How can a nanobody grip a helical surface where charged and polar side chains lie among hydrophobic ones? Buried polar groups need partners, while nonpolar patches need a close fit. The target here is a terminase from Sphingomonas sp. S-NIH.Pt15_0812, possibly a single domain of it.

Target sequence: MLAPITDAIDPHANRRFAREVRDAREVRDARERRWRLAQHGYYAAQAYREHCTHMLRAAEIVHWRFDLPEAAEAARAQLSLVKAIDRLMATPAPTIGALRLKQKLRKVDGGRDRWEQAIMRDEQSLTGKV

Starting nanobody: EVQLQASGGGLVQAGGSLRLSCAASGSSFSVYAMAWYRQSPGKERELVAKSIDERTDYADSVKGRFTISNDAAKNTVDLQMNSLKPEDTAVYYCNARVTRRVFGGPFVQSVWGQGTQVTVSS

The predicted pose of the binder on its target:
């Protein structure tokens, strides 16, 4: 006599479900890792630009002239910071906190239209997660 | 954003005087250096006077005749030009080095004003 099928747990179904939960967790964790990496890159570029800014100002005061190599390095640091912000914007925000960082960056110094679409995409993606 | 407005140019007889003024405006900035440059037709732009952290210097051709001064309260720098000569005829430009906040941190920016014509007739 075969055992009743009702309430029996299929061992393969449980393993498939556990695998699906693990896979979803891994996708979420990878997305958060990519965000943290992009965010760290932004903070590092901001710190380096700040360092170069201070070195340029100090060099102009100490050396008493304007045509210093520190100016070129500060300009490169500014370009690197803009690129780091572009990478941050291109990385999907995994949380509302990440979205708020993007919104703050858009508003600084009068806002930036170039980041508008990335922020709108995140807003749409995160509204269904309330 | 920081903007510079230069003024005070014009036509003057040799031996006369003019006072140029350059005013910086904008939000959340500080000026640590200012300079005046001039450019005559067919020549490269040359430094006339600079002020970096309250120290001043002048091109040899204008020493004793020109004085740069600033007013930190008004964010202005003036160039007093005395004993003017026809060879001082040029378009004069002011330049400022400012520290301002961009993307949450300090950034040095070089800002130029519009030129103002100075013409010295003999």
């Amino acid at each position: 006599m075969l055992a009743p099928i009702t309430d029996a747990i299929d061992p393969h179904a449980n393993r498939r479900f556990a695998r699906e939960v693990r896979d979803a967790r891994e996708v979420r964790d990878a997305r958060e890792r990519r965000w943290r990496l992009a965010q760290h890159g932004y903070y590092a570029a901001q710190a380096y630009r700040e360092h170069c800014t201070h070195m340029l100002r100090a060099a102009e005061i100490v050396h008493w002239r304007f045509d210093l190599p520190e100016a070129a390095e500060a300009a490169r640091a500014q370009l690197s910071l803009v690129k780091a912000i572009d990478r941050l914007m291109a990385t999907p925000a995994p949380t509302i906190g990440a979205l708020r960082l993007k919104q703050k960056l858009r508003k600084v110094d009068g806002g930036r239209d170039r980041w508008e679409q990335a922020i709108m995409r995140d807003e749409q993606s995160l509204t269904g997660k309330v | 954003e920081v903007q510079l407005q230069a003024s005070g140019g014009g036509l003057v007889q040799a031996g006369g005087s003019l006072r140029l003024s350059c005013a910086a405006s904008g939000s959340s900035f500080s000026v640590y250096a200012m300079a005046w440059y001039r450019q005559s037709p067919g020549k490269e732009r040359e430094l006339v006077a600079k002020s970096i952290d309250e120290r001043t210097d002048y091109a040899d051709s204008v020493k004793g005749r020109f004085t740069i001064s600033n007013d930190a309260a008004k964010n202005t720098v003036d160039l007093q030009m005395n004993s003017l000569k026809p060879e001082d005829t040029a378009v004069y430009y002011c330049n400022a080095r400012v520290t301002r906040r961009v993307f949450g941190g300090p950034f040095v920016q070089s800002v130029w004003g519009q030129g103002t014509q100075v013409t010295v007739s003999s």

All structures and binding outcomes here come from computation, not measurement. Numbering is sequential along each chain rather than by an antibody scheme, and every replacement is in the binder.

## Variant 1

Q: What does R97H do in CDR3?

A: It is predicted to bind better and is carried forward. The binder's Arg97 formed a salt bridge with target Glu60 and lay against target Phe66. Histidine keeps the Phe66 contact and hydrogen-bonds to Glu60 instead. A compact ring may suit this spot better than a long, flexible chain.

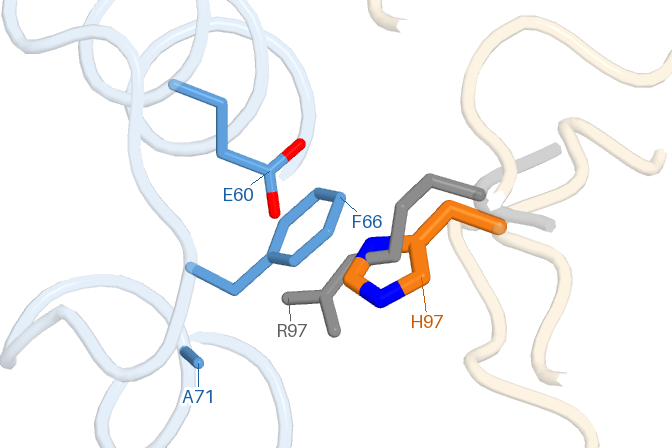
R97H near target Glu60 and Phe66, with the old side chain gray, the new one orange and target residues blue. In every panel, a dashed line is a polar contact in that particular model; some don't hold up in repeat predictions, and the text doesn't count them.

## Variant 2

Q: How does A35V/F103Y/F107Y, spanning CDR1 and CDR3, compare with the best design so far?

A: Predicted binding is improved, and all three are kept. Valine rests against target Phe66, which alanine only grazed. The binder's Tyr103 retains target Val82, Ile85 and Trp115, trading Leu81 for Asp109. Its Tyr107 meets target Arg49 and Gln78 as phenylalanine did. Fuller packing may help, but no one replacement can be credited.

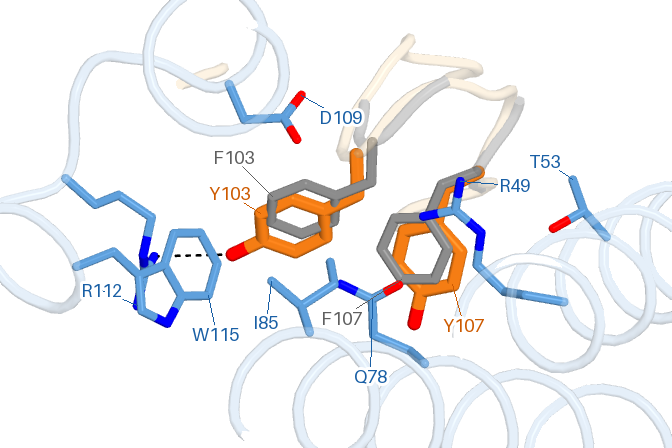
F103Y and F107Y with target Arg49, Gln78, Ile85, Asp109 and Trp115.

## Variant 3

Q: What follows from T99S in CDR3?

A: Predicted binding is essentially unchanged, so threonine stays. It only brushes target Arg57, and serine has no lasting contact. The lost methyl group seems to contribute little.

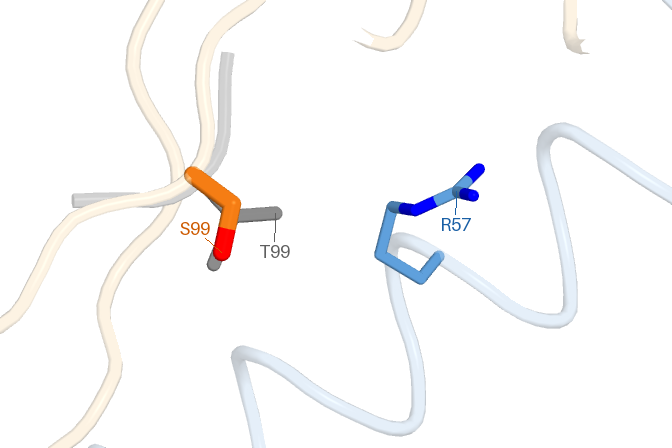
T99S beside target Arg57.

## Variant 4

Q: What is the effect of R100Y in CDR3?

A: It is predicted to bind better and becomes the best design so far. The binder's Arg100 paired with target Asp109 in the starting design, but by now has no stable target contact. Neither does tyrosine, so contacts do not explain the gain.

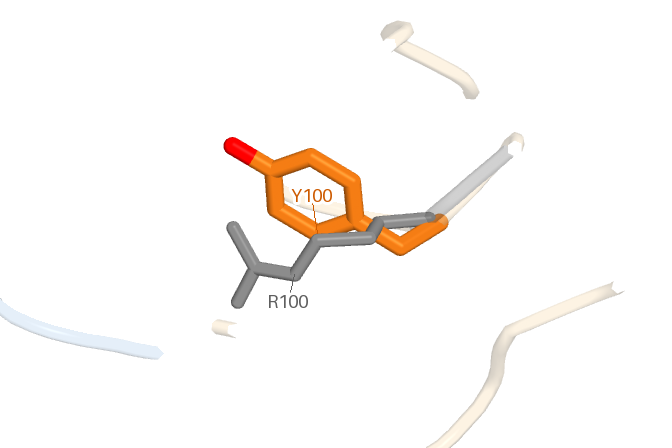
R100Y, with no target residue near enough to draw.

## Variant 5

Q: How does G105F in CDR3 fare?

A: Predicted binding is sharply reduced, and no reliable binding arrangement emerges. The binder's Gly105 hydrogen-bonds through its backbone to target Arg49. So close an approach probably leaves no room for a ring.

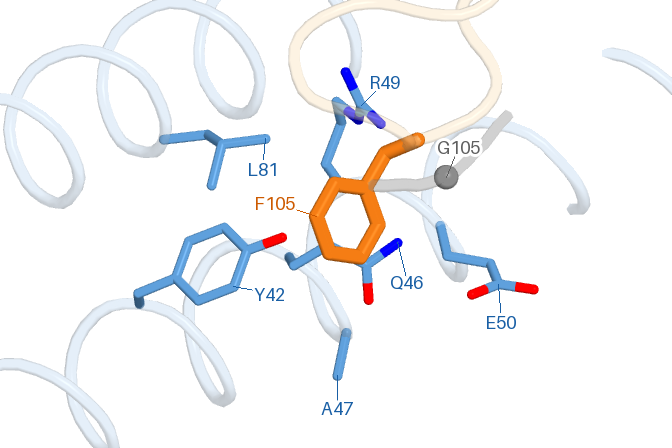
G105F overlaid on the earlier design's pose, near target Gln46, Arg49 and Glu50.

## Variant 6

Q: What does G105A do at the same position?

A: It is predicted to bind much worse. Alanine touches target Gln46, but the backbone bond to target Arg49 disappears, and the binder's Tyr103 loses target Val82. Since even a methyl group is costly, the loop probably needs glycine's small size or backbone freedom.

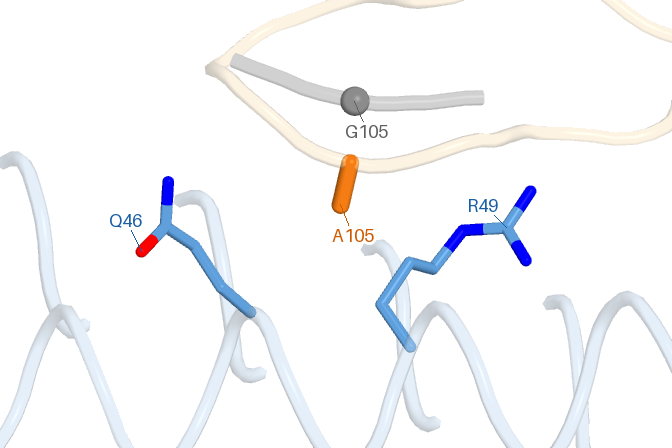
G105A with target Gln46 and Arg49.

## Variant 7

Q: What happens with R55Y in CDR2?

A: Predicted binding is greatly reduced. Arginine lies against target Trp64, whereas tyrosine only skims target Ile61. The binder's Ala33 and Val35 also lose target Phe66, and its Lys50 shifts a hydrogen bond from the target's Trp64 backbone to that of His63. Arginine, well suited to lying along an aromatic ring, may hold this region in register.

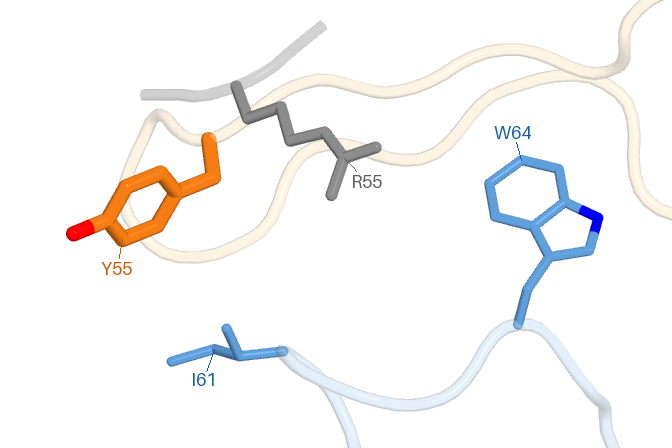
R55Y with target Ile61 and Trp64.

## Variant 8

Q: How does T99N in CDR3 compare?

A: Predicted binding stays about level, and threonine is retained. Both side chains make only glancing contact with target Arg57. Despite some shifts elsewhere, this peripheral position appears tolerant of small, neutral polar residues.

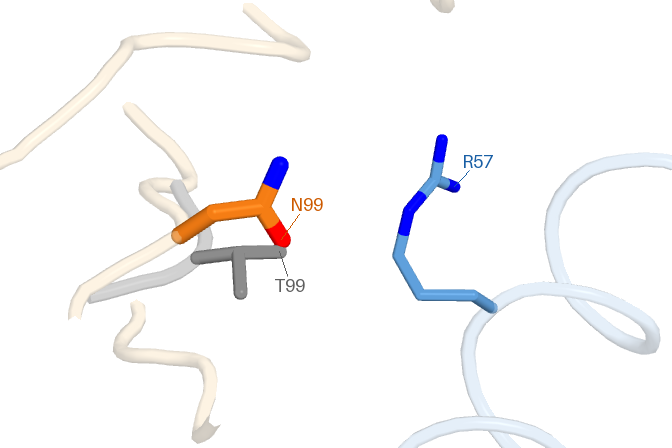
T99N beside target Arg57.

## Variant 9

Q: What comes of K50V/T99D/Y103F, across CDR2 and CDR3?

A: The variant is predicted to bind far worse. Valine keeps lysine's contacts with target Trp64 and Phe66 but cannot supply its hydrogen bond to the Trp64 backbone. Phenylalanine loses tyrosine's contact with target Gln78. Aspartate gains a salt bridge to target Arg57, which evidently does not rescue the combination. The cost cannot be assigned to one replacement.

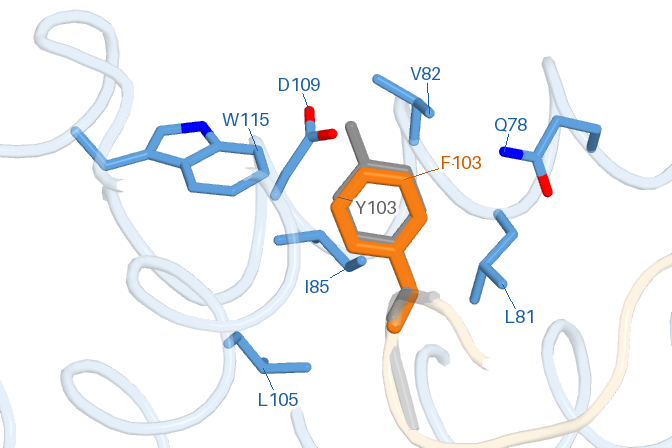
Y103F among target Gln78, Leu81, Val82, Ile85, Asp109 and Trp115.

## Variant 10

Q: What does Y32A do in CDR1?

A: Predicted binding is much reduced. Tyrosine rests on target Arg57 and hydrogen-bonds to target Glu60. Alanine still touches Arg57 and adds a backbone bond to it, but loses the bond to Glu60. A ring bearing a hydroxyl seems valuable because it serves both charged neighbours at once.

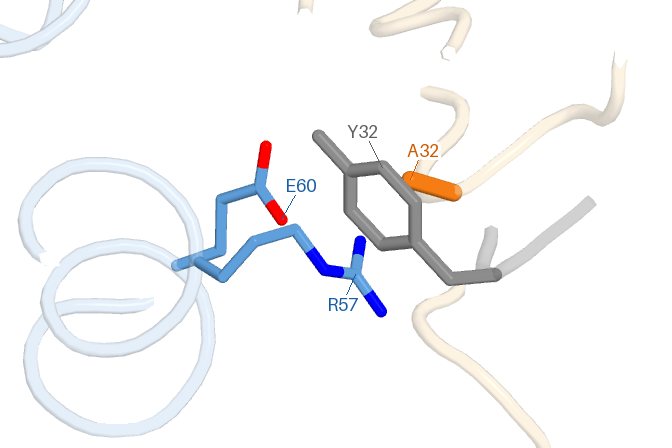
Y32A with target Arg57 and Glu60.

## Variant 11

Q: How does R55Q/Y103E/G104S, in CDR2 and CDR3, turn out?

A: It is predicted to bind far worse, with no dependable model of the complex. It removes the arginine lying on target Trp64, puts a charge where tyrosine met target Leu81, Val82, Ile85 and Trp115, and alters a glycine whose backbone bonds to target Gln46. Any of these could contribute.

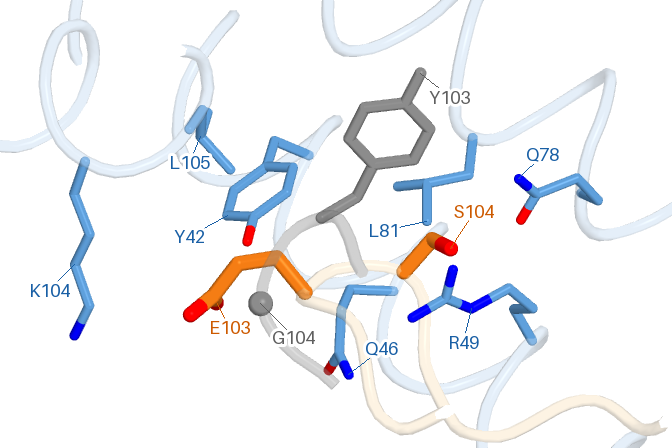
Y103E and G104S overlaid on the earlier design's pose, near target Tyr42, Gln46 and Leu81.

## Variant 12

Q: What is the result of R55V in CDR2?

A: Predicted binding is strongly reduced. Valine loses arginine's contact with target Trp64. As with tyrosine, the binder's Ala33 and Val35 leave target Phe66, and its Lys50 no longer bonds to the Trp64 backbone. The repeated pattern suggests that arginine supports this whole cluster.

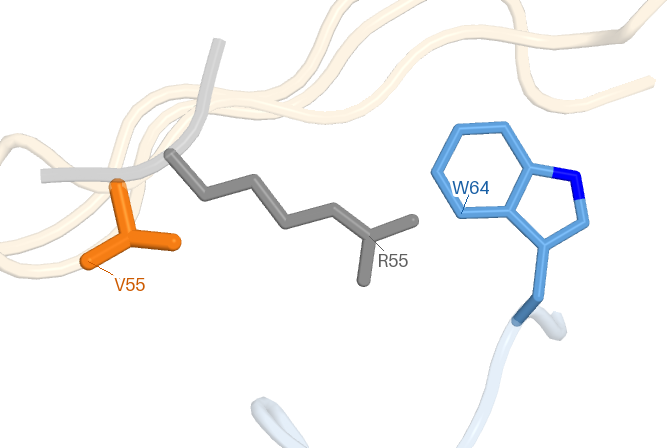
R55V beside target Trp64.

## Variant 13

Q: How does Y107T in CDR3 fare?

A: Predicted binding is about the same, so tyrosine stays. Threonine keeps the contact with target Arg49 while giving up target Ala74 and Gln78. Those extra contacts of the ring appear dispensable.

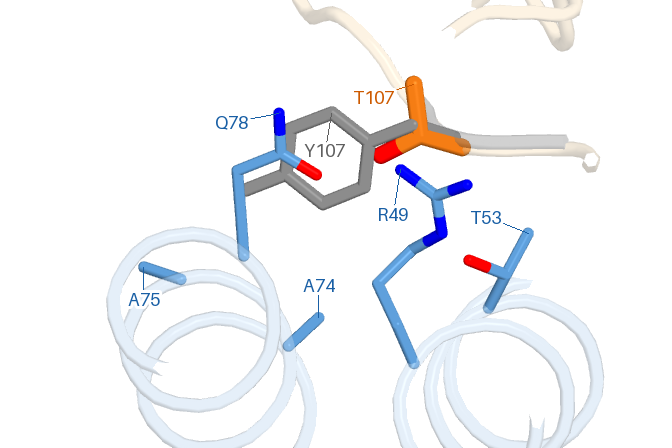
Y107T with target Arg49, Ala74 and Gln78.

## Variant 14

Q: What does D53R/D57N/P106D do across CDR2 and CDR3?

A: It is predicted to bind much worse, and its placement on the target is uncertain. The binder's Asp53 and Asp57 had touched target Ile61 and Trp64, respectively. Its Pro106 sat against target Glu50, with a backbone bond to target Thr53. Aspartate there could repel Glu50 and loosen the loop, though this replacement is not tested alone.

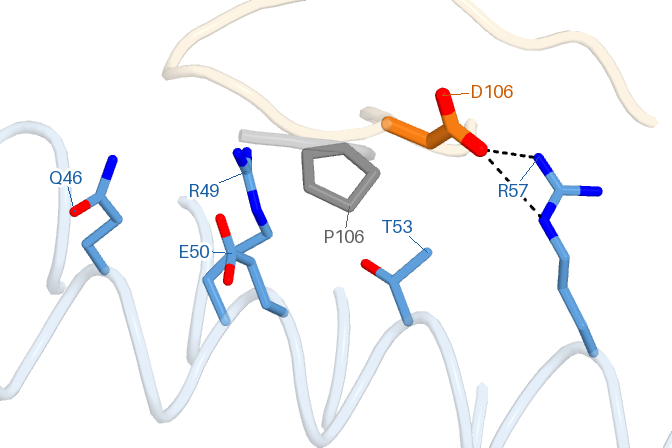
P106D near target Arg49, Glu50 and Thr53.

## Variant 15

Q: What follows from Y32N/T56L/Y107G, one in each CDR?

A: Predicted binding is heavily reduced, with no trustworthy pose. The variant removes the rings that met target Arg57 and Glu60 on one side and Arg49 on the other, and changes a threonine that scarcely reached target Trp64. Given Y32A, losing the binder's Tyr32 is a plausible cause, but the others may add to it.

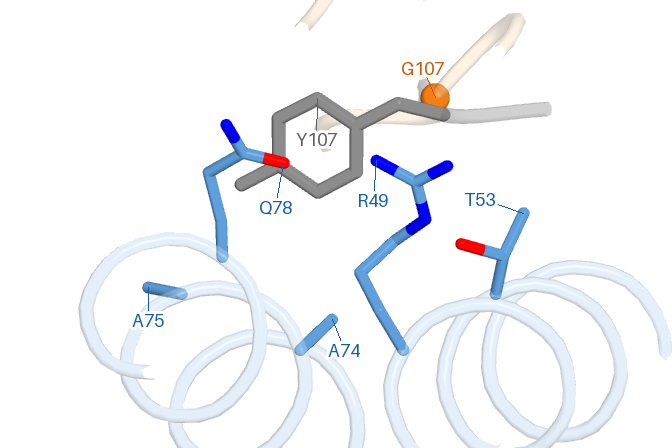
Y107G near target Arg49, Ala74 and Gln78.

## Variant 16

Q: How does I52F/H97R/Y107F, in CDR2 and CDR3, compare?

A: It is predicted to bind worse. The binder's Phe52 adds target Glu60 to isoleucine's contacts, its Arg97 restores the salt bridge to Glu60, and its Phe107 keeps tyrosine's partners. Meanwhile, binder Asp53 loses target Ile61 and binder Pro106 loses its bond to target Thr53. The result agrees with the earlier preference for histidine, but crowding by Phe52 is also possible.

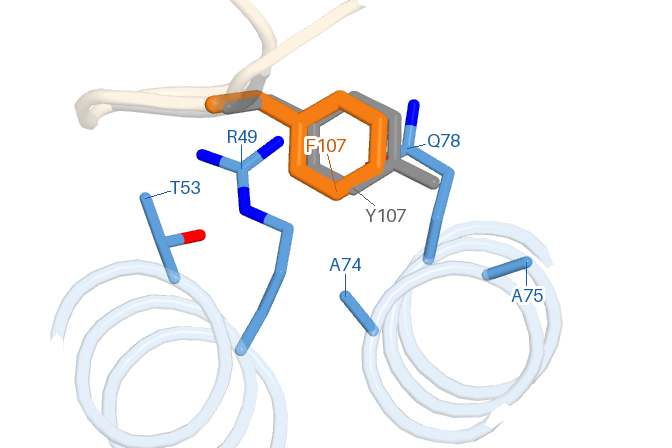
Y107F with target Arg49, Ala74 and Gln78.

## What the target wants

The best design overall is variant 4, carrying A35V/R97H/R100Y/F103Y/F107Y. It is predicted to bind far better than the starting nanobody, with a confidently modelled interface.

Final nanobody: EVQLQASGGGLVQAGGSLRLSCAASGSSFSVYAMVWYRQSPGKERELVAKSIDERTDYADSVKGRFTISNDAAKNTVDLQMNSLKPEDTAVYYCNAHVTYRVYGGPYVQSVWGQGTQVTVSS

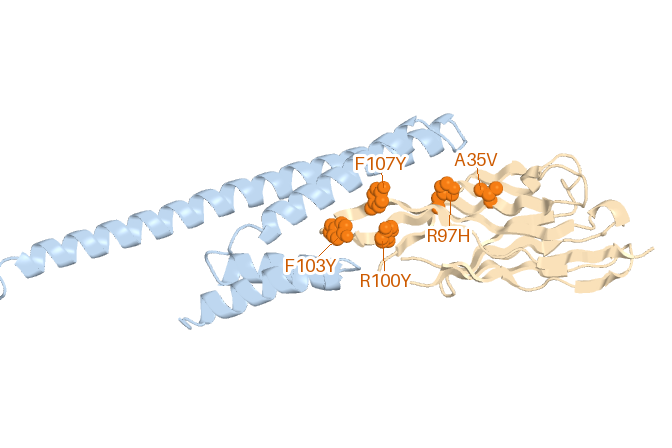
The final complex, with the target pale blue, the binder pale orange and side chains that differ from the start as orange spheres.

The predictions favor a binder that covers two patches. At the first, target Trp64 and Phe66 are met by the binder's Ala33, Val35, Lys50, Ile52, Arg55 and His97. Arginine is preferred at binder position 55 and histidine over arginine at 97, while binder Tyr32 supplies a ring and hydroxyl for target Arg57 and Glu60.

At the second, an aromatic residue at binder position 103 covers target Leu81, Val82, Ile85 and Trp115. The surrounding CDR3 backbone bonds to target Tyr42, Gln46, Arg49 and Thr53, with glycine strongly favored at binder position 105. Binder positions 99 and 107 allow some variation, and tyrosine is favored over arginine at 100 without an evident contact.

The predictions argue against adding a side chain at binder position 105, stripping the ring from 32, replacing Arg55 with tyrosine or valine, and assuming that an extra salt bridge makes a better design.